Fitting a minibinder to a bacterial oxidoreductase

The starting design is an 87-residue helical minibinder that rests its first and third helices against a bacterial SDR family oxidoreductase.

Target sequence: MSGHFEGGVCVVTGGASGIGRAVGEALARAGAVVVLADRDSERLAAARESLVEHAGRVECATVDVMRQQEVQHLIEEAASRHGRLDFLFNNAGVGGTLPIGEATLEQWRRIVDLNLWGVIYGIHAALPIMRRQGGGHLVNTASVAGLVPFPYQSLYCTTKFGIVGLSEALRYELAADGIRVSVVCPGNVATRIFETSLMGDPVAGRAPDDSITADEAARTILDAVAAGEGIIAFPEGPKHLWDVYRTAPEQVAEYMLGLADQRRSAYATDDAEALFRPRRLGDG

Starting binder sequence: SDKEFRLRLKYLQSILDEFEEMAESEVLQEMLEEIREMQAELEELIEELEDAGDDEEERNRLMDKIDDQFARIDDKMEELWNEIQSQ

A model of the two together, with the target as the first chain:
């Protein structure tokens, strides 16, 4: 990171857990001023306590990203309090794995409100500030499921493809304003549950080689952001799947039809492990 | 449908069962019991959601609580895993 974030004013949504927390912690250790935003005020307090050595540079804000006015206030307050806004990490989101025939319109509205509108509200609030500054960096969290579609994740893919499309369009559009845009497309990042699932038999200690920790993800993200990269896809397995999707889509189709059969059977038989166990991407 | 939440909880329970097979110390057993209680609370929230019918405002409120409880359980599972690895 070589001092790229030193003294920078950073806002991280979804900052109390997972990738968002790891990014916020790495930013604080890199000398940034960090506003961690999340709906869960108790976990925000815990995250801040782990950074007590940087307490003068770490702030917490309780924010529901589905509420436009709360996001607007978060962004405006951060910029007003610190005189600028250098980085906005729009990271809040939820997953979803279910058959399309069982998805209610309520579930559709909720995942769109959280994953997609939450990012849109952050961009909308930050853009006039960053234009006035003549610079800034928007960093939006999508997924490998925003680059390659997965069966039984159609609601999730809809929102994550939307974030990728939005981010790439703005990366070109806002370059003349000195504003950078990056979209983060993680695959098998070991959030705490997925890390244990990816390891398989814990006694044997075997995990797919293509999984990484939240701390490793944060380092990958911040290195790529400092380098000004547009699409930040990781780890290597998901990145390879995306390469194949672009160059030999029939191979991905064969893989996805197999995954669809597996997920159909798992869902029909209430086989939670088969449904949620991370697959090593690219193994077909 | 709300079935996804139940399947996710079932998956978490299976992971915790794997951890229990590795955990012999009194400290690990206390951590396991705490997580089991949090999973029971999560199951109660899912039952309330299933019983909420078409009340969208109530359903959204419950889904917020369910998402938060999943995240809290994730935090505790990581603490447990780190403690297991330290032995």
């Amino acid at each position: 990171m070589s001092g790229h974030f030193e003294g920078g004013v950073c806002v991280v949504t979804g900052g109390a857990s997972g990738i968002g927390r790891a990014v916020g912690e790495a930013l604080a250790r890199a000398g940034a001023v960090v506003v961690l935003a999340d709906r869960d005020s108790e976990r925000l307090a815990a995250a801040r306590e782990s950074l007590v050595e940087h307490a003068g540079r770490v702030e917490c804000a309780t924010v529901d990203v589905m509420r436009q006015q709360e996001v607007q206030h978060l962004i405006e307050e951060a910029a007003s309090r610190h005189g600028r806004l250098d980085f906005l990490f729009n990271n809040a989101g939820v997953g979803g794995t279910l058959p399309i025939g069982e998805a209610t319109l309520e579930q559709w509205r909720r995942i769109v409100d959280l994953n997609l509108w939450g990012v849109i509200y952050g961009i909308h609030a930050a853009l006039p500030i960053m234009r006035r500054q003549g610079g800034g960096h928007l960093v939006n969290t999508a997924s490998v499921a925003g680059l390659v579609p997965f069966p039984y994740q159609s609601l999730y893919c809809t929102t994550k493809f939307g974030i990728v499309g939005l981010s790439e369009a703005l990366r070109y559009e806002l370059a003349a304003d000195g504003i950078r845009v990056s979209v983060v497309c993680p695959g098998n990042v070991a959030t705490r549950i997925f890390e244990t699932s990816l390891m398989g038999d814990p006694v044997a200690g075997r995990a797919p080689d293509d999984s990484i920790t939240a701390d490793e993800a944060a380092r990958t993200i911040l290195d790529a952001v400092a380098a000004g990269e547009g699409i930040i896809a990781f780890p290597e397995g998901p990145k390879h799947l995306w390469d194949v999707y672009r160059t030999a889509p029939e191979q991905v189709a064969e893989y996805m039809l197999g995954l669809a059969d597996q997920r159909r059977s798992a869902y029909a038989t209430d086989d939670a492990e088969a449904l949620f166990r991370p697959r090593r991407l690219g193994d077909g | 449908s709300d079935k996804e939440f139940r399947l996710r909880l079932k998956y978490l329970q299976s992971i915790l069962d794997e951890f229990e097979e590795m955990a012999e110390s009194e400290v690990l057993q206390e951590m396991l019991e705490e997580i089991r209680e949090m999973q029971a609370e999560l199951e109660e929230l899912i039952e309330e959601l299933e019983d909420a019918g078409d009340d969208e405002e109530e359903r959204n409120r419950l889904m917020d609580k369910i998402d938060d409880q999943f995240a809290r359980i994730d935090d505790k599972m990581e603490e447990l895993w780190n403690e297991i690895q330290s032995q």

On the binder's first helix, K3, L7 and Y11 lie along the target's Y267 to F276 stretch. On its third, D64, D67 and D68 meet a positive patch formed by target R39 and R110. All structures and outcomes here come from computed predictions, and none is measured. Each trial modifies the working design, meaning the best so far.

What does R8Q/D74A do, when binder R8 rests on target F276 and binder D74 only grazes target I193? The pair is predicted to be harmless, but brings no gain and is not kept. Glutamine still lies against target F276 and alanine has no lasting partner, so neither charge seems essential in this setting.

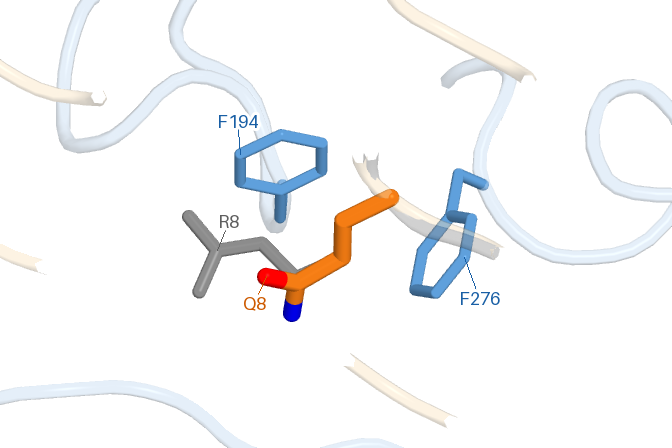
R8Q beside target F194 and F276, with the old side chain gray, the new one orange and target residues blue. Only one of the repeated predictions is pictured each time, with dashes for its possible hydrogen bonds; the discussion ignores those that don't recur across predictions.

How about F19T/E78M, where binder F19 has no consistent contact and binder E78 forms a salt bridge with target R192? Predicted binding is essentially unchanged, and the working design stays. Threonine brushes target V203, and methionine skims target A190 and T191. New contacts elsewhere, including a salt bridge from binder E18 to target R206, may offset the lost one.

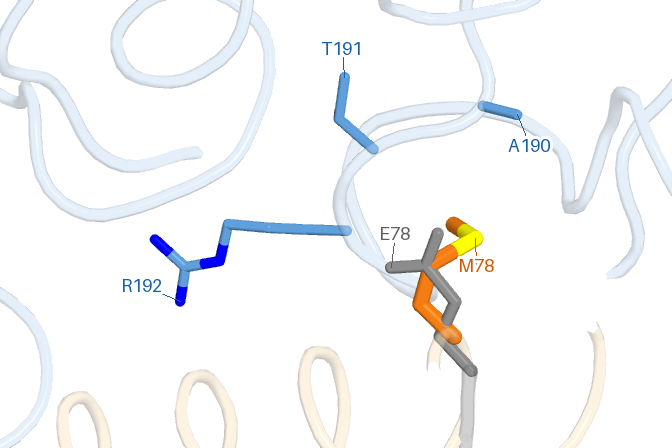
E78M near target A190, T191 and R192.

Binder Y11 lies against target A272, E273 and F276, while binder R59 pairs with target E106. What follows from Y11V/R59K? Predicted binding is greatly reduced, and the binder cannot be placed reliably. Lysine preserves the charge whereas valine lacks the reach of a ring, making tyrosine's loss the likelier cause, though the trial does not separate them.

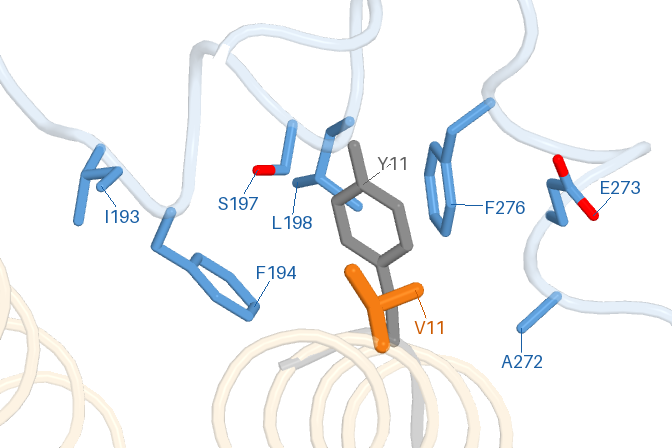
Y11V among target residues including A272, E273 and F276.

Does E56A/D74A matter, given binder E56's salt bridge to target R109 and binder D74's light touch on target I193? It is predicted to be harmless, and the working design stands. The alanines make only glancing contacts, while binder E18 pairs with target R206. The bridge to target R109 appears dispensable.

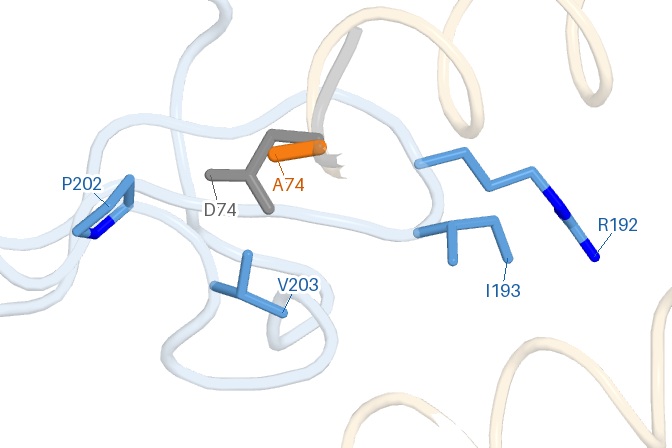
D74A near target R192, I193, P202 and V203.

Binder K3 leans on target Y267, hydrogen bonds to its backbone and pairs with target D270, while binder R8 rests on target F276. How does K3W/R8A fare? It is predicted to bind far worse, leaving no trustworthy arrangement to inspect. Tryptophan cannot replace lysine's salt bridge, and alanine offers less packing surface than the glutamine tolerated earlier, so either could contribute.

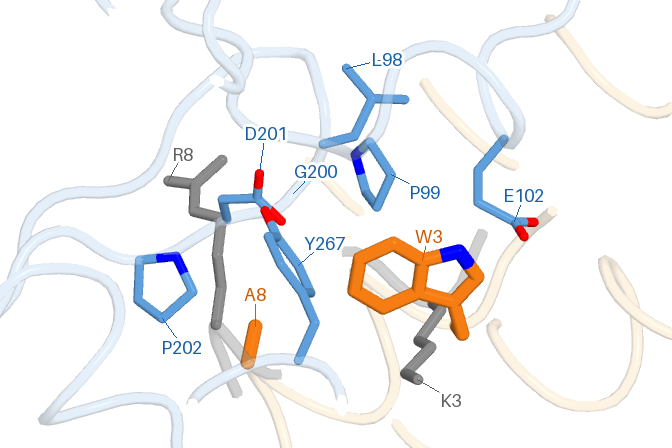
K3W/R8A with target residues including L98, E102 and Y267.

What of F19L/N60L, where binder F19 lacks a regular partner and binder N60 just reaches target E106 and R110? This is predicted to strengthen binding and becomes the working design. Binder L19 settles against target V203, and binder L60 against target R110. Leucine plausibly suits both, since arginine has a hydrocarbon stem beneath its charge. Binder F70 and D74 also gain packing, on target F194 and R192 respectively, and neither substitution can be credited alone.

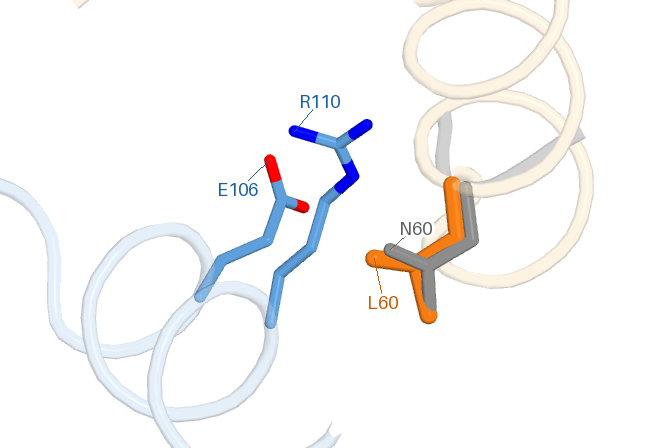
N60L beside target E106 and R110.

Binder D64 forms salt bridges with target R39 and R110, and binder D68 with target R39, but each also sits near a target aspartate. What happens with D64E/D68K? Predicted binding is reduced. Both new side chains touch target R39, yet their salt bridges are gone. Glutamate keeps the negative charge, so its failure to pair suggests that length matters too.

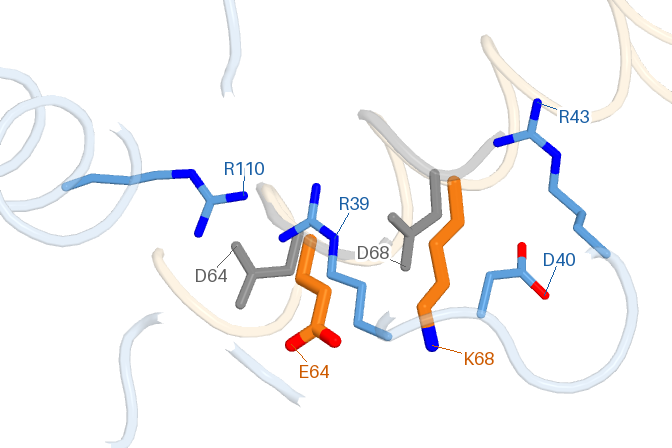
D64E/D68K facing target R39, D40, R43 and R110.

Binder Y11 now contacts target I193, A272, E273, F276 and R277, and binder E18 pairs with target R206. Where does Y11G/E18Y lead? It is predicted to be harmful. The new tyrosine meets target D201, but glycine hardly reaches the target, and neighboring binder L7 and K10 lose packing. Glycine probably leaves a gap and may also loosen the helix.

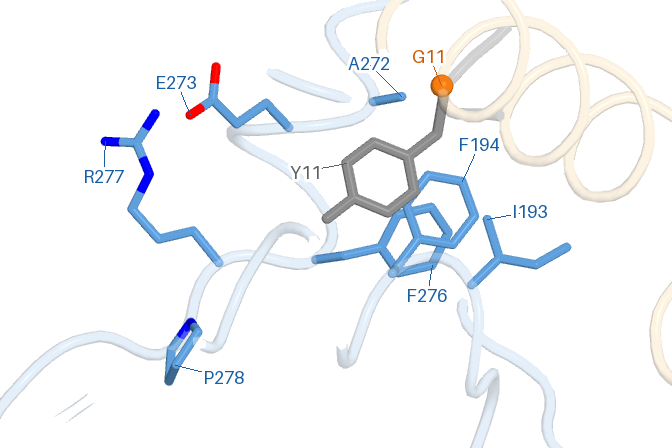
Y11G among target residues including I193, A272, E273, F276 and R277.

What does L60E/D74A do, now that binder L60 rests on target R110 and binder D74 hydrogen bonds to the backbone of target I193 and F194? It is predicted to weaken binding. Both replacements make only faint contact, and glutamate forms no salt bridge with the arginine. D74A was tolerated earlier, but here it removes hydrogen bonds, so it may share the blame with the lost leucine.

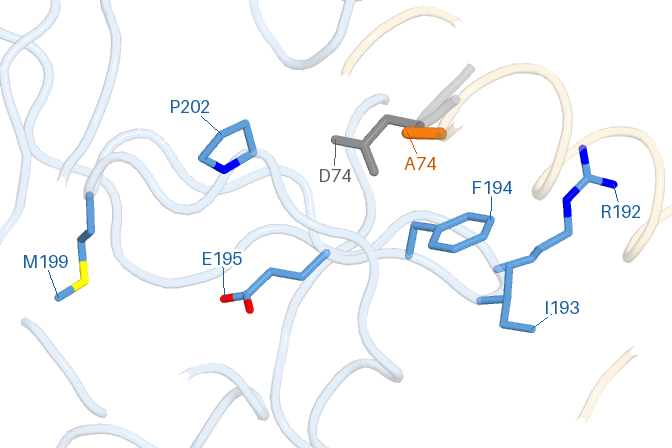
D74A with target residues including R192, I193, F194 and P202.

How does K3R/Y11R compare, with binder K3 holding target Y267 and D270, and binder Y11 covering the patch around target F276? It is inferior by the score. Binder R3 keeps lysine's contacts and adds a salt bridge to target E102, whereas binder R11 retains only target E273 and F276. The missing ring again looks the likelier cause.

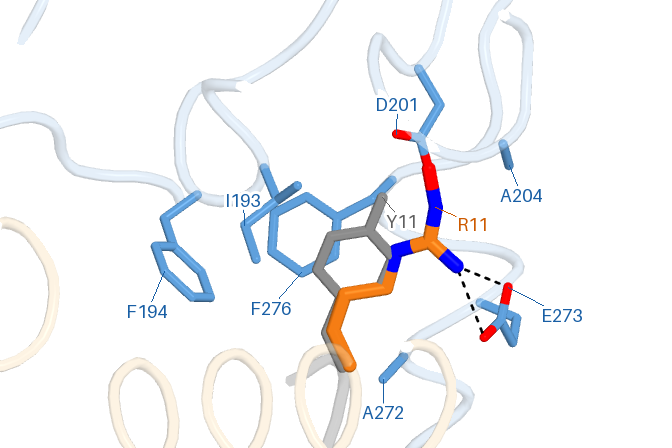
Y11R near target residues including I193, A272, E273 and F276.

Binder R72 pairs with target D40 and E42 and leans on target R43, while binder D74 bonds to the target backbone. What comes of R72Q/D74E? The design is predicted to bind worse. Glutamine keeps only the contact with target R43, and glutamate touches target F194 without the hydrogen bonds. The longer acid may fit this backbone poorly, although the lost salt bridges could also count.

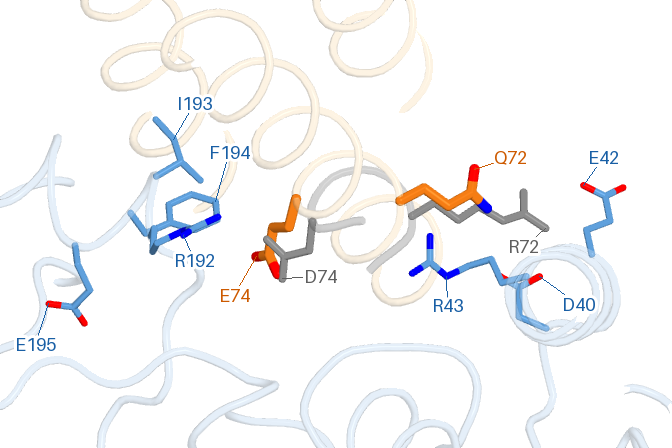
R72Q/D74E with target residues including D40, E42, R43, I193 and F194.

What is the effect of K3M/D75G, where binder K3 engages target Y267 and D270, and binder D75 pairs with target R43 and R192? Predicted binding is sharply reduced. Methionine lies against target E102 and Y267 without lysine's polar bonds, and glycine has no stable contact. Lost charge pairing on both helices, perhaps with added flexibility from glycine, could explain the drop.

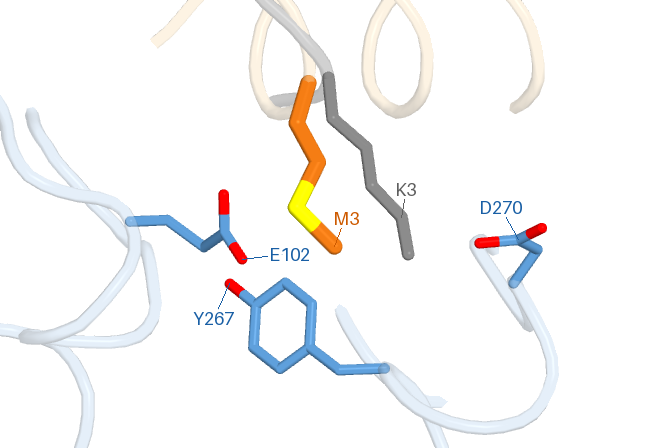
K3M beside target E102, Y267 and D270.

And D68Y/F70Y, with binder D68 paired to target R39 and binder F70 against target F194? This is predicted to be harmful. Binder Y70 keeps its partner, but binder Y68 rests on target D40 and gives up the salt bridge, a plausible cost. Farther away, binder E4 loses hold of target T97, which the local contacts do not explain.

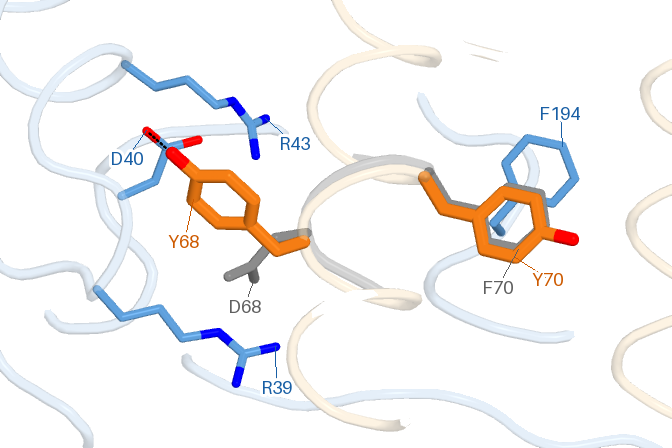
D68Y/F70Y with target R39, D40, R43 and F194.

Binder E4 sits against target G96 and T97, bonding to the latter's backbone, and binder D68 pairs with target R39. How does E4L/D68Q turn out? It is predicted to weaken binding. Leucine moves to target L98 and Y267, while glutamine only skims target R39 and D40. The new nonpolar packing apparently does not repay the lost polar bonds.

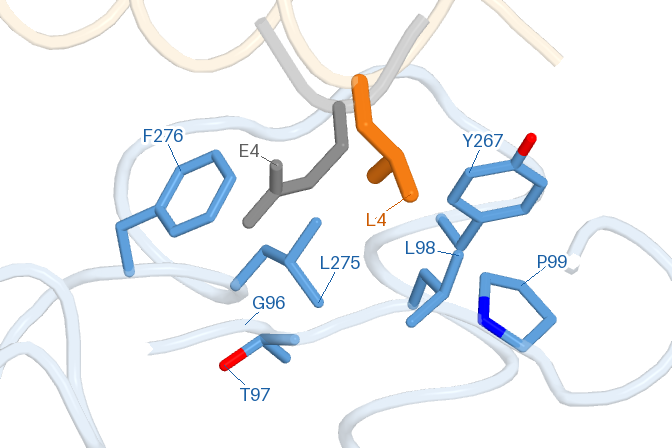
E4L near target residues including G96, T97, L98 and Y267.

What happens with E18K/R72F, given the salt bridges from binder E18 to target R206 and from binder R72 to target D40 and E42? Predicted binding is improved, and both substitutions join the working design. The binder shifts position, with its K18 against target L198 and M199 and its F72 against target R43. Binder Y11 gains packing on target E195 and M199 and a hydrogen bond to the former. The new fit may outweigh the lost bridges, though neither substitution is tested alone.

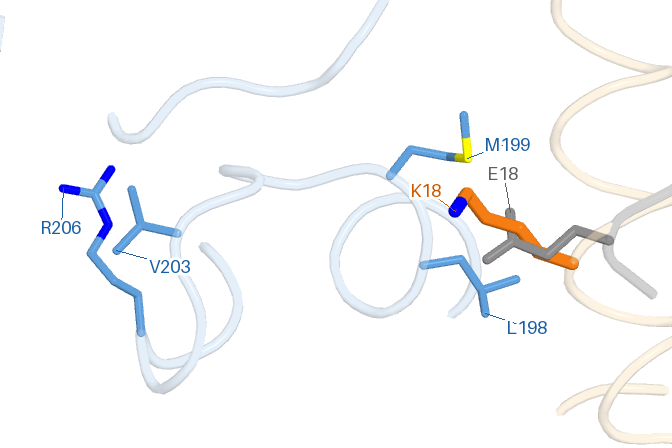
E18K among target L198, M199, V203 and R206.

Binder D64 and D68 still pair with target R39, the former also with target R110, while lying near the target's own D38, D40 and D64. What does neutralizing them with D64Q/D68N do? The result is predicted to bind worse. Binder Q64 hydrogen bonds to target D64, and binder N68 to target R39, but their salt bridges disappear. Attraction to the arginines seems worth more than relief from nearby like charges.

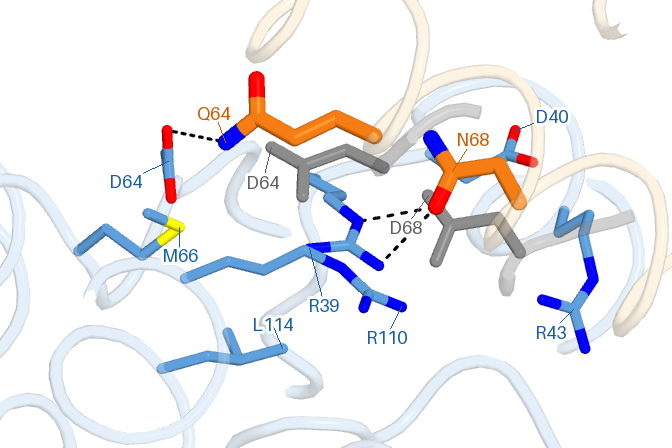
D64Q/D68N facing target residues including R39, D40, D64 and R110.

The best design overall carries E18K/F19L/N60L/R72F. It is far superior to the start by the score, and its interface is predicted with confidence.

Final binder sequence: SDKEFRLRLKYLQSILDKLEEMAESEVLQEMLEEIREMQAELEELIEELEDAGDDEEERLRLMDKIDDQFAFIDDKMEELWNEIQSQ

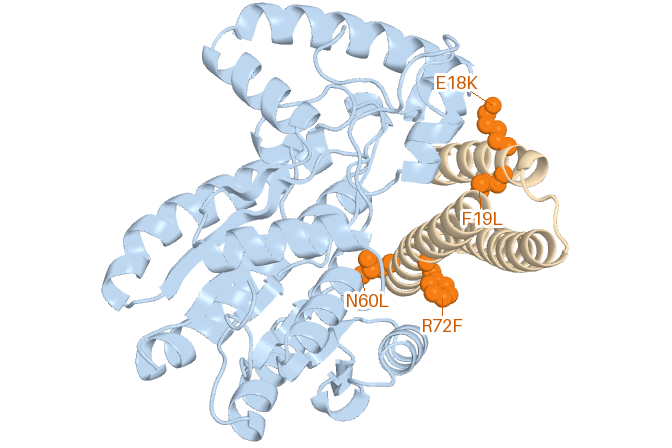
The whole final complex, with the target pale blue, the binder pale orange and side chains that differ from the start as orange spheres.

On the binder's first helix, the predictions favor tyrosine at 11, between target M199 and F276, a positive side chain at 3 for target D270, and glutamate at 4 for the backbone of target T97. Lysine at 18 and leucine at 19 supply packing around target L198.

On the binder's third helix, they favor aspartates at 64 and 68 for the patch of target R39 and R110, leucine at 60 against target M66 and R110, and phenylalanine at 72 against target R43. They also favor keeping binder D74, which ends up paired with target R192, and binder D75, which bonds to the backbone of target G18.

Because substitutions come in pairs, these individual preferences remain inferences. The predictions argue against removing the binder's ring at 11 or its charge at 3, putting glycine in the contacting helices, and replacing the aspartates that face target R39. They favor adding packing around these anchors, even at the cost of the salt bridges at binder positions 18 and 72.